Client: An exposed phenylalanine on a loop marks this site on my target, a thioredoxin from Bacillota. I also have a 78-residue helical minibinder.

Target: MNPTIILSSQEQFNSLFENQAEALVLYFTTTTCNVCKSIFPKLEELMQGYTNPTIKIDAEMFPDIAGQHLIFTVPTILVFFEGKEVLRESRFIDFAKIDRMLDILKTEPQ

Starting binder: GSEELEEIVKKFLEGVYERLRKEGYENPLEAFEEYVKENKDSFLLDEEFVEKLLKALDADNSSEINSMIEIIKKYLKQ

A model of the two together, with the target as the first chain:
Amino acid sequence: MNPTIILSSQEQFNSLFENQAEALVLYFTTTTCNVCKSIFPKLEELMQGYTNPTIKIDAEMFPDIAGQHLIFTVPTILVFFEGKEVLRESRFIDFAKIDRMLDILKTEPQ
Amino acid sequence: GSEELEEIVKKFLEGVYERLRKEGYENPLEAFEEYVKENKDSFLLDEEFVEKLLKALDADNSSEINSMIEIIKKYLKQ
């Protein structure tokens, strides 16, 4: 119902940020990240309760994007609202905190 | 191969430098060093990434990238 977008290009990444009306979730991973394999299904389950886009970004395919977002470890989950980073979770990811942030951001901005 | 790994590390560090410059730090390298110090225990925990970083130390990079690599090397002592 709310499938994760697998990033395929820089142009796609730029385009997704032009939607200012709702929060955007970024999930940074790598192919070899074993912890990511256990974390990603939990994020997918959480996002079924939302319509917000989730972008899965391979940090080795897009190292410049990972660097620009200061991604020094994976998995890392970021929440953006109106082009600004409002939440950052890595290593010990707190999904309840992500859920609360997304719920708060569902309120339409003025 | 090793050229691909070096390019990945180079692009990552270029992204980091650009982000720090955009945030308005007068000295982005100094800001980077503080970031590495605060994250050294979790920084680059993946053995594969550390290996890629060490191979990048032999690459022909810009002076900023070389400075960033030296900063990382300082806190990744063997």
């Amino acid at each position: 119902m709310n499938p994760t977008i697998i990033l395929s290009s820089q142009e796609q990444f730029n385009s997704l940020f032009e939607n200012q009306a709702e929060a955007l979730v970024l999930y940074f991973t790598t192919t070899t990240c074993n912890v990511c394999k256990s974390i990603f299904p939990k994020l997918e389950e959480l996002m079924q309760g939302y319509t917000n886009p989730t972008i899965k970004i391979d940090a080795e395919m897009f190292p410049d994007i990972a660097g620009q977002h200061l991604i020094f470890t994976v998995p890392t989950i970021l929440v953006f609202f109106e082009g600004k980073e409002v939440l950052r979770e890595s290593r010990f990811i707190d999904f309840a905190k992500i859920d609360r942030m997304l719920d708060i951001l569902k309120t339409e901005p003025q | 191969g090793s050229e691909e790994l070096e390019e990945i590390v180079k692009k990552f560090l270029e992204g980091v430098y650009e982000r720090l410059r955009k945030e308005g730090y007068e000295n982005p390298l100094e800001a980077f060093e503080e970031y590495v110090k605060e994250n050294k225990d979790s920084f680059l925990l993946d053995e594969e990434f550390v290996e890629k970083l060490l191979k990048a130390l032999d690459a022909d990079n810009s002076s900023e990238i070389n400075s960033m690599i030296e900063i990382i090397k300082k806190y990744l002592k063997q």

How do they meet?

Consultant: The structures and outcomes here come from prediction, not measurement, and real binding may differ. That phenylalanine, target Phe72, sits among binder Phe12, Val16, Phe32, Tyr35 and Phe43. The binder's first helix also runs along the target from Pro63 to Leu70. Every edit is to the binder, and each variant is compared with the running best, initially your starting sequence.

Client: What happens with Lys11His, Gly15Tyr, Ser42Glu and Phe43Tyr?

Consultant: Predicted binding is sharply reduced. In the first helix, Lys11 rests against target Pro63 and Gly15 skims Asp64, Gly67 and Gln68. In the loop, Ser42 hydrogen-bonds to target Arg91 and Phe43 meets Phe72. The variant has no reliable placement. Tyrosine may crowd the space over Gly15, but no edit is isolated.

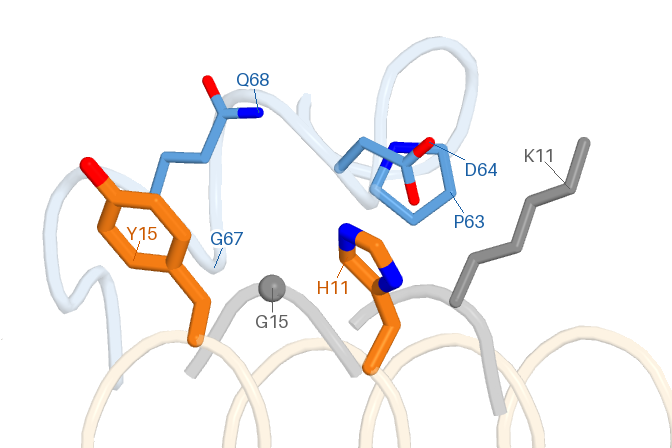
Gly15Tyr and Lys11His by target Pro63, Asp64, Gly67 and Gln68, with old side chains gray, new ones orange and target residues blue. Each close-up shows one of several predicted models, with close polar atoms joined by dashes; a bond that most other predictions lack is treated as absent in the text.

Client: And Val16Ile, Phe32Tyr, Tyr35Leu and Glu48Asn?

Consultant: These are predicted to be tolerated, though not kept. Ile16 retains valine's contacts with target Gly67, Leu70 and Phe72, minus the backbone hydrogen bond. In the second helix, Leu35 still covers Leu70 and Phe72, while Tyr32 leaves Phe72. Position 48 loses its hydrogen bond to target Thr32. Binder Asn39 now reaches Phe72, perhaps compensating.

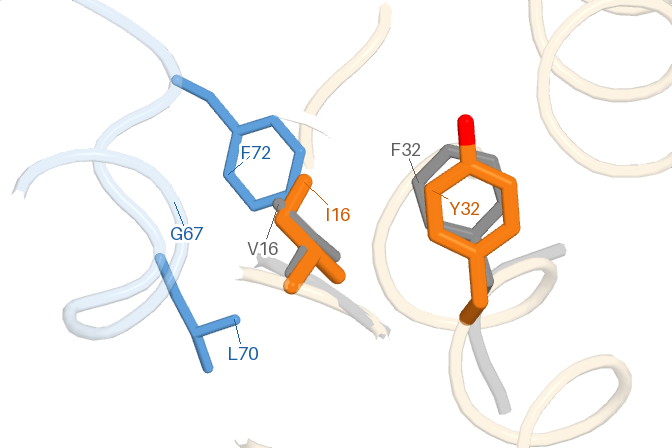
Val16Ile and Phe32Tyr with target Gly67, Leu70 and Phe72.

Client: What about Phe12Met with Leu44Met?

Consultant: The pair is predicted to be severely damaging. Phe12 spans target Pro63, Ala66, Gly67, Ile71 and Phe72, whereas loop residue Leu44 has no lasting contact here. With the methionines, no dependable complex emerges. A flexible chain may fill that broad patch less well than a flat ring, though either edit could contribute.

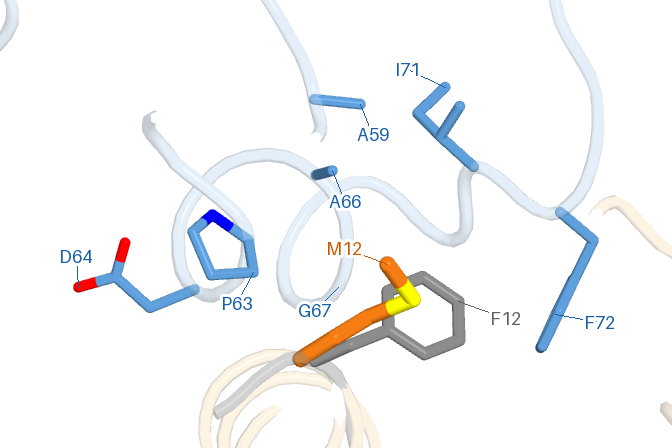
Phe12Met amid target Pro63, Ala66, Gly67, Ile71 and Phe72.

Client: How do Arg19Tyr and Phe32Met fare?

Consultant: They reduce predicted binding. Tyr19, in the first helix, still touches target Gln68 and Leu70, but lacks arginine's hydrogen bond to the Gln68 backbone. Met32 gives up the phenylalanine's contact with target Phe72. Either loss could matter.

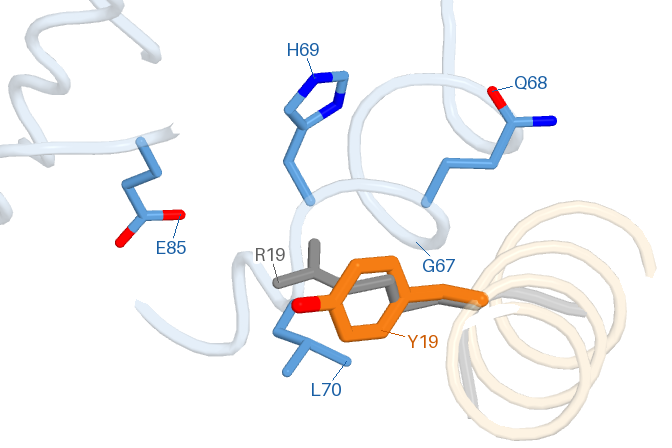
Arg19Tyr near target Gln68, His69, Leu70 and Glu85.

Client: Take Ile8Glu, Lys11Glu, Lys52Glu and Ile65Ala.

Consultant: Predicted binding is greatly reduced. Originally Ile8 lies against target Glu60 and Pro63, Lys11 against Pro63, and Lys52 in the third helix forms a salt bridge with Glu60; Ile65 is outside the interface. The variant's position is uncertain. Repulsion between the added glutamates and the target's Glu60 and Asp64 is a plausible cause.

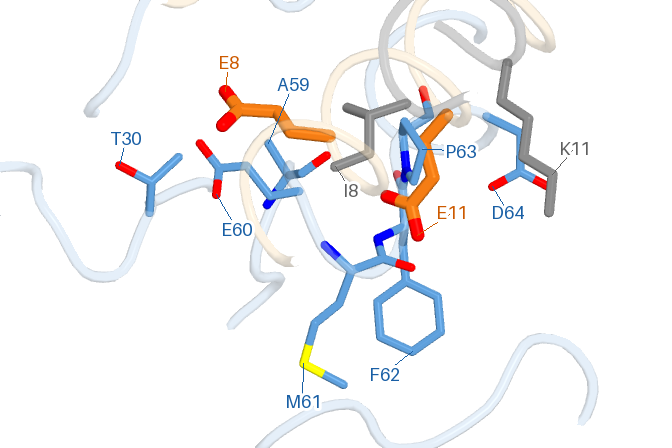
Ile8Glu and Lys11Glu, laid onto the earlier design's pose, near target Glu60, Pro63 and Asp64.

Client: What of Lys11Trp and Gly15His?

Consultant: They are predicted to be heavily damaging. Rings replace the lysine beside target Pro63 and the glycine facing Gly67, and the binder finds no trustworthy arrangement on the target. These positions lie a helical turn apart, so the bulk may prevent close approach.

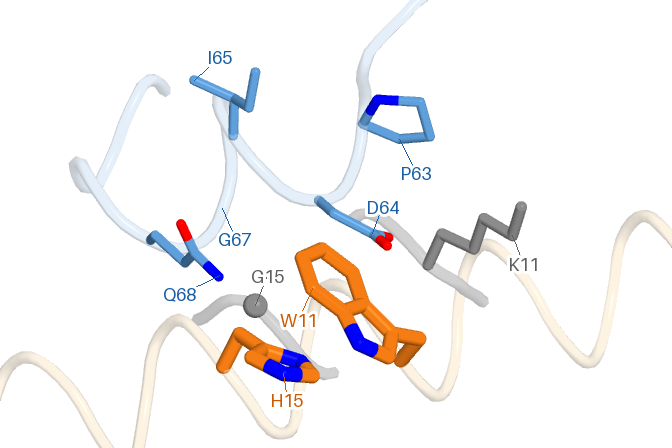
Lys11Trp and Gly15His opposite target Pro63, Asp64, Gly67 and Gln68.

Client: And Lys11Glu with Arg19Lys?

Consultant: Predicted binding is reduced. Glu11 still touches target Pro63, but brings negative charge toward an acidic region. Lys19 keeps contact with target Gln68 and Leu70 yet, like tyrosine, misses the backbone hydrogen bond. That suggests arginine's hydrogen bonding matters beyond its charge, although the edits are not separated.

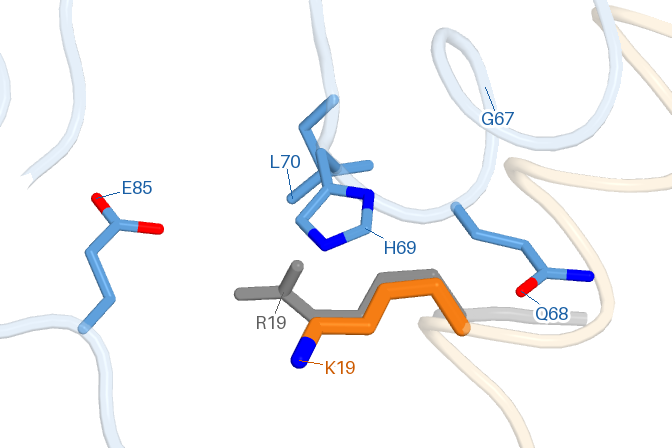
Arg19Lys beside target Gln68, Leu70 and Glu85.

Client: What do Tyr35Lys and Asn66Lys do?

Consultant: They are predicted to be advantageous, and become part of the running best. Tyr35 touches target Leu70 and Phe72; Lys35 keeps only Phe72, where its hydrocarbon stem can lie against the ring. Binder Asn39 joins it, while Val16 loses its backbone hydrogen bond. Position 66, in the fourth helix, stays off the target. The contacts don't clearly explain the gain.

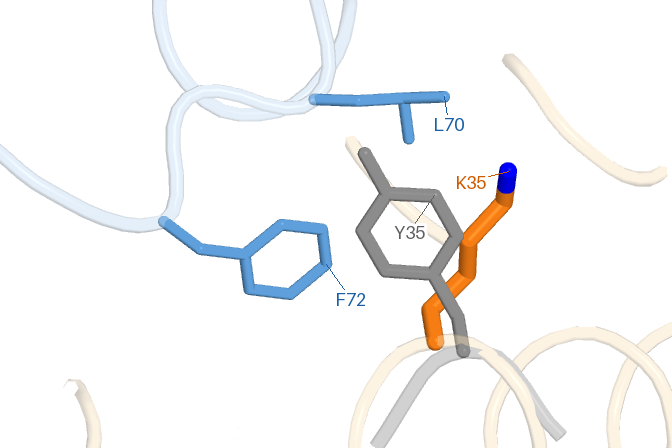
Tyr35Lys with target Leu70 and Phe72.

Client: How about Ser42Gly, Leu45Tyr, Asp46Thr and Lys73Glu?

Consultant: Predicted binding is improved, so all four carry forward. Position 42 only grazes target Phe72, Thr73 and Arg91, before and after, and the other edited residues make no sustained contact. Their neighbours gain: binder Asp41 forms a hydrogen bond involving backbone with target Arg91, and Leu44 reaches Val74. Glycine's flexibility may help the loop settle, but the credit belongs to the set.

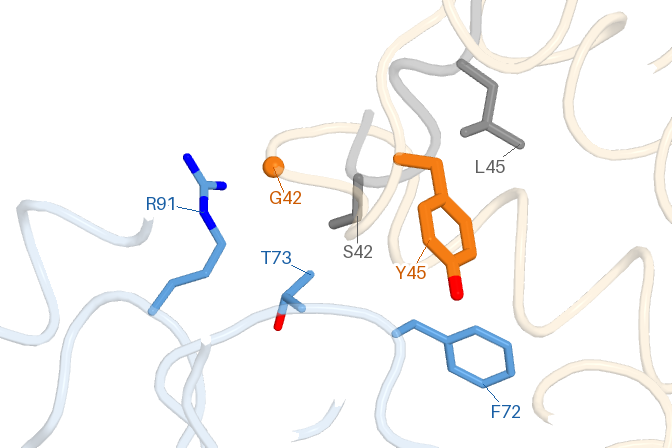
Ser42Gly and Leu45Tyr with target Phe72, Thr73 and Arg91.

Client: What is the outcome of Val16Thr and Gly42Trp?

Consultant: Together they are predicted to be strongly damaging. Thr16 stays on target Gly67 and Phe72 and hydrogen-bonds to the Gly67 backbone. Trp42 makes a backbone hydrogen bond with target Thr73 and leans on Arg91 and Phe92, but binder Asp41 loses its bond to Arg91. A strained loop, or a hydroxyl in a nonpolar patch, may outweigh the new contacts.

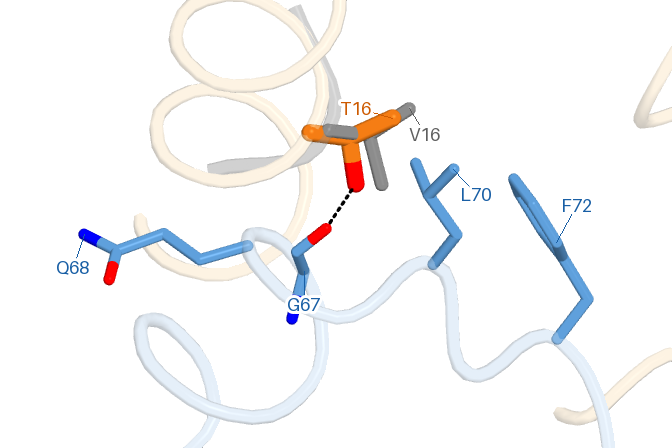
Val16Thr near target Gly67, Leu70 and Phe72.

Client: And Glu6Leu with Phe49Leu?

Consultant: This variant improves predicted binding and becomes the running best. Neither position, in the first and third helices respectively, holds a contact with the target before or after. Any benefit is presumably indirect, perhaps in how the binder's helices fit together.

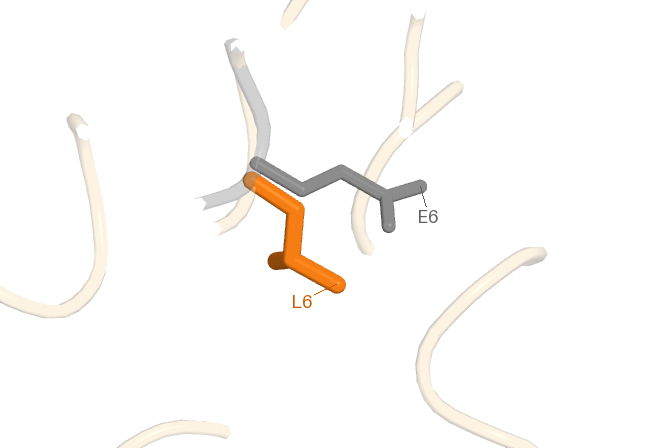
Glu6Leu, with no target residue close enough to be drawn.

Client: What follows from Ile8Trp and Gly42Leu?

Consultant: Predicted binding is reduced by a wide margin. Ile8 touches just target Pro63; Trp8 adds Ala59 and Glu60, hydrogen-bonding to their backbone, and Leu42 presses on Thr73. However, binder Phe12 loses Pro63, Phe32 loses Phe72, and Leu44 loses the backbone hydrogen bond it has with Phe72 in the running best. Bulk at the edges seems to unseat the centre.

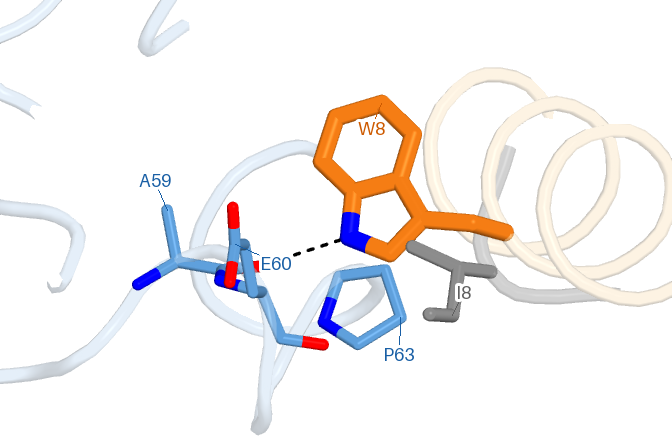
Ile8Trp against target Ala59, Glu60 and Pro63.

Client: How do Phe12Tyr and Gly15Ala compare?

Consultant: Predicted binding is essentially unchanged, and the running best stands. Tyr12 keeps most of the phenylalanine's patch, trading target Phe72 for a hydrogen bond to the Ile71 backbone. Ala15 meets target Asp64, Gly67 and Gln68 more fully than glycine. Nearby contacts shift, with binder Val16 leaving Leu70 and Ile8 reaching Glu60. There appears to be room for a hydroxyl and a methyl.

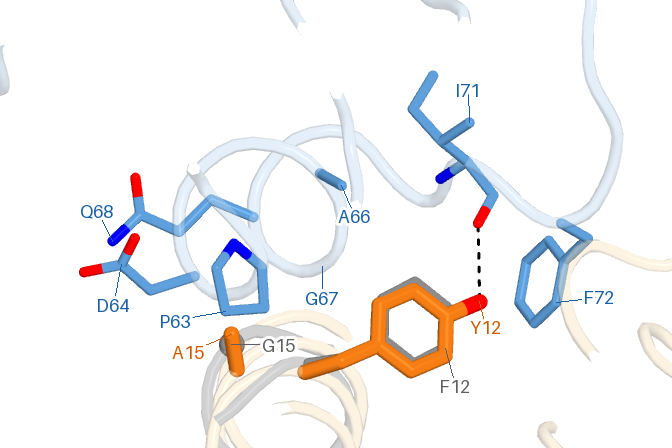
Phe12Tyr and Gly15Ala along target Pro63, Asp64, Gly67, Gln68, Ile71 and Phe72.

Client: What about Lys22Glu, Leu29Val, Ala56Arg and Asn61Glu?

Consultant: The set is predicted to be tolerated, without being adopted. These positions, spread over three helices and a loop, have no persistent target contact in either form, which fits the lack of effect.

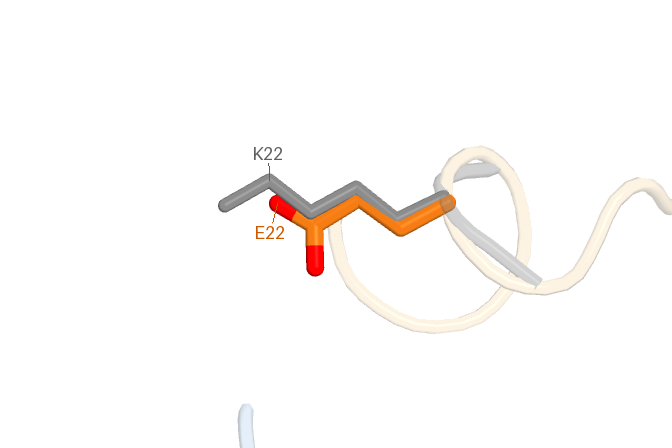
Lys22Glu, with no target residue within drawing range.

Client: And Glu3Lys with Val16Ala?

Consultant: They leave predicted binding about unchanged, so neither is kept. Position 3 is off the interface. Ala16 cannot reach target Leu70 and Phe72 as valine does, but retains Gly67 and the backbone hydrogen bond there. Binder Arg19 gains a salt bridge with target Glu85, while also nearing the like-charged Arg88.

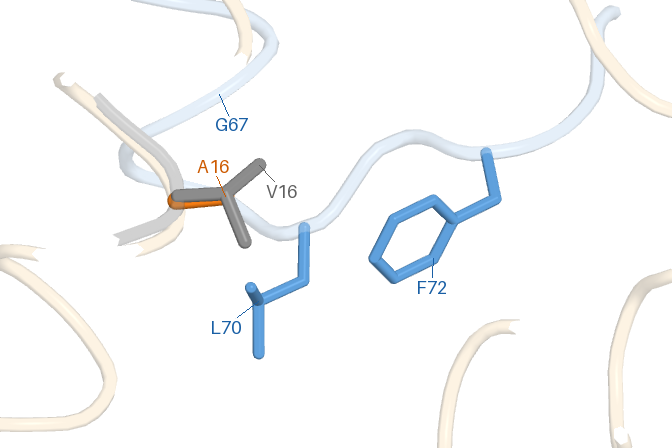
Val16Ala facing target Gly67, Leu70 and Phe72.

Client: What happens with Lys11Tyr and Gly42Glu?

Consultant: The prediction is that they are very damaging. Tyr11 touches target Pro63 as lysine does. Glu42 replaces glycine's light touch with a backbone hydrogen bond to target Thr73 and contact with Arg91. These contacts don't explain the loss; the loop may need a shape that glycine adopts more easily.

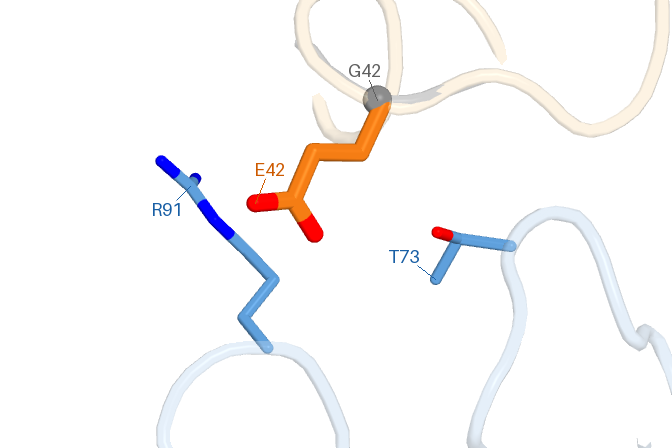
Gly42Glu near target Thr73 and Arg91.

Client: And Leu20Ala with Gly42Asp?

Consultant: Predicted binding is steeply reduced. Shortening Leu20, in the first helix, removes its contact with target Leu70. Asp42 hydrogen-bonds to target Thr73 and forms a salt bridge with Arg91, attractive chemistry that fails to rescue the variant. Every replacement of Gly42 accompanies a large predicted loss, which implicates that position, though a second edit is always present.

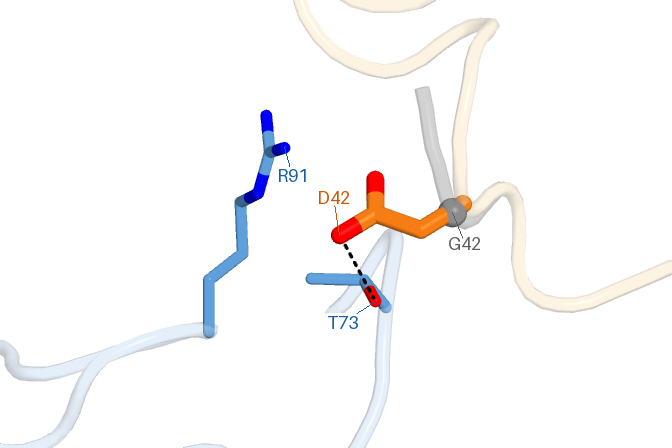
Gly42Asp beside target Thr73 and Arg91.

Client: What of Val16Ala with Lys22Glu?

Consultant: They are predicted to be tolerated and are not carried forward. Ala16 again holds target Gly67 while giving up Leu70 and Phe72. Position 22 stays clear of the target, and binder Asn39 gains Thr73. Valine's extra reach seems dispensable.

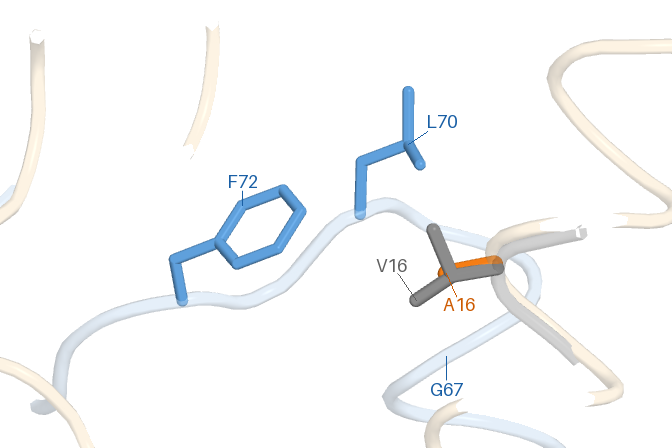
Val16Ala with target Gly67, Leu70 and Phe72.

Client: Which design is best overall?

Consultant: The one carrying Glu6Leu, Tyr35Lys, Ser42Gly, Leu45Tyr, Asp46Thr, Phe49Leu, Asn66Lys and Lys73Glu. Its predicted binding is greatly improved over the start, and its interface is confidently modelled.

Final binder: GSEELLEIVKKFLEGVYERLRKEGYENPLEAFEEKVKENKDGFLYTEELVEKLLKALDADNSSEIKSMIEIIEKYLKQ

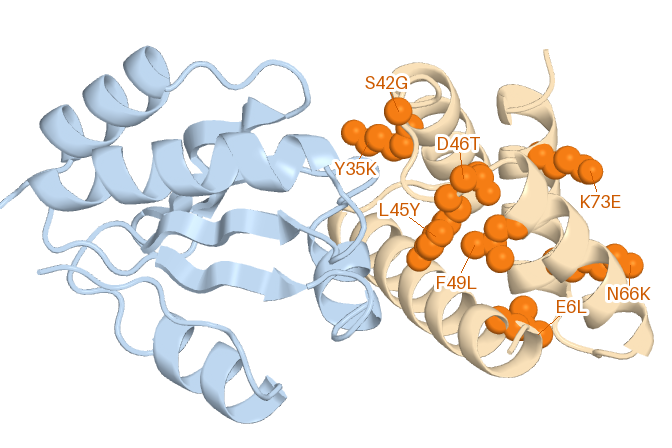
The whole final complex, with the target pale blue, the binder pale orange and side chains that differ from the start as orange spheres.

Client: So what does this target want from a binder?

Consultant: The predictions favor surrounding target Phe72 with rings and hydrocarbon: binder Phe12, Val16, Phe32, Lys35 and Phe43, with Asn39 alongside. Position 12 suits an aromatic ring, and position 16 accepts alanine, valine or isoleucine. Ile8 and Lys11 cover target Pro63, Leu20 covers Leu70, and Arg19 hydrogen-bonds to the Gln68 backbone. Binder Leu44 pairs its backbone with Phe72 and touches Val74.

They also favor staying small where the chains approach closely, with glycine or alanine at binder position 15 and glycine at 42. Bulky rings at 8, 11 and 15, acidic residues facing target Glu60 and Asp64, and larger side chains at 42 are best avoided, even when they add contacts. These lessons come from grouped edits, so each remains an inference.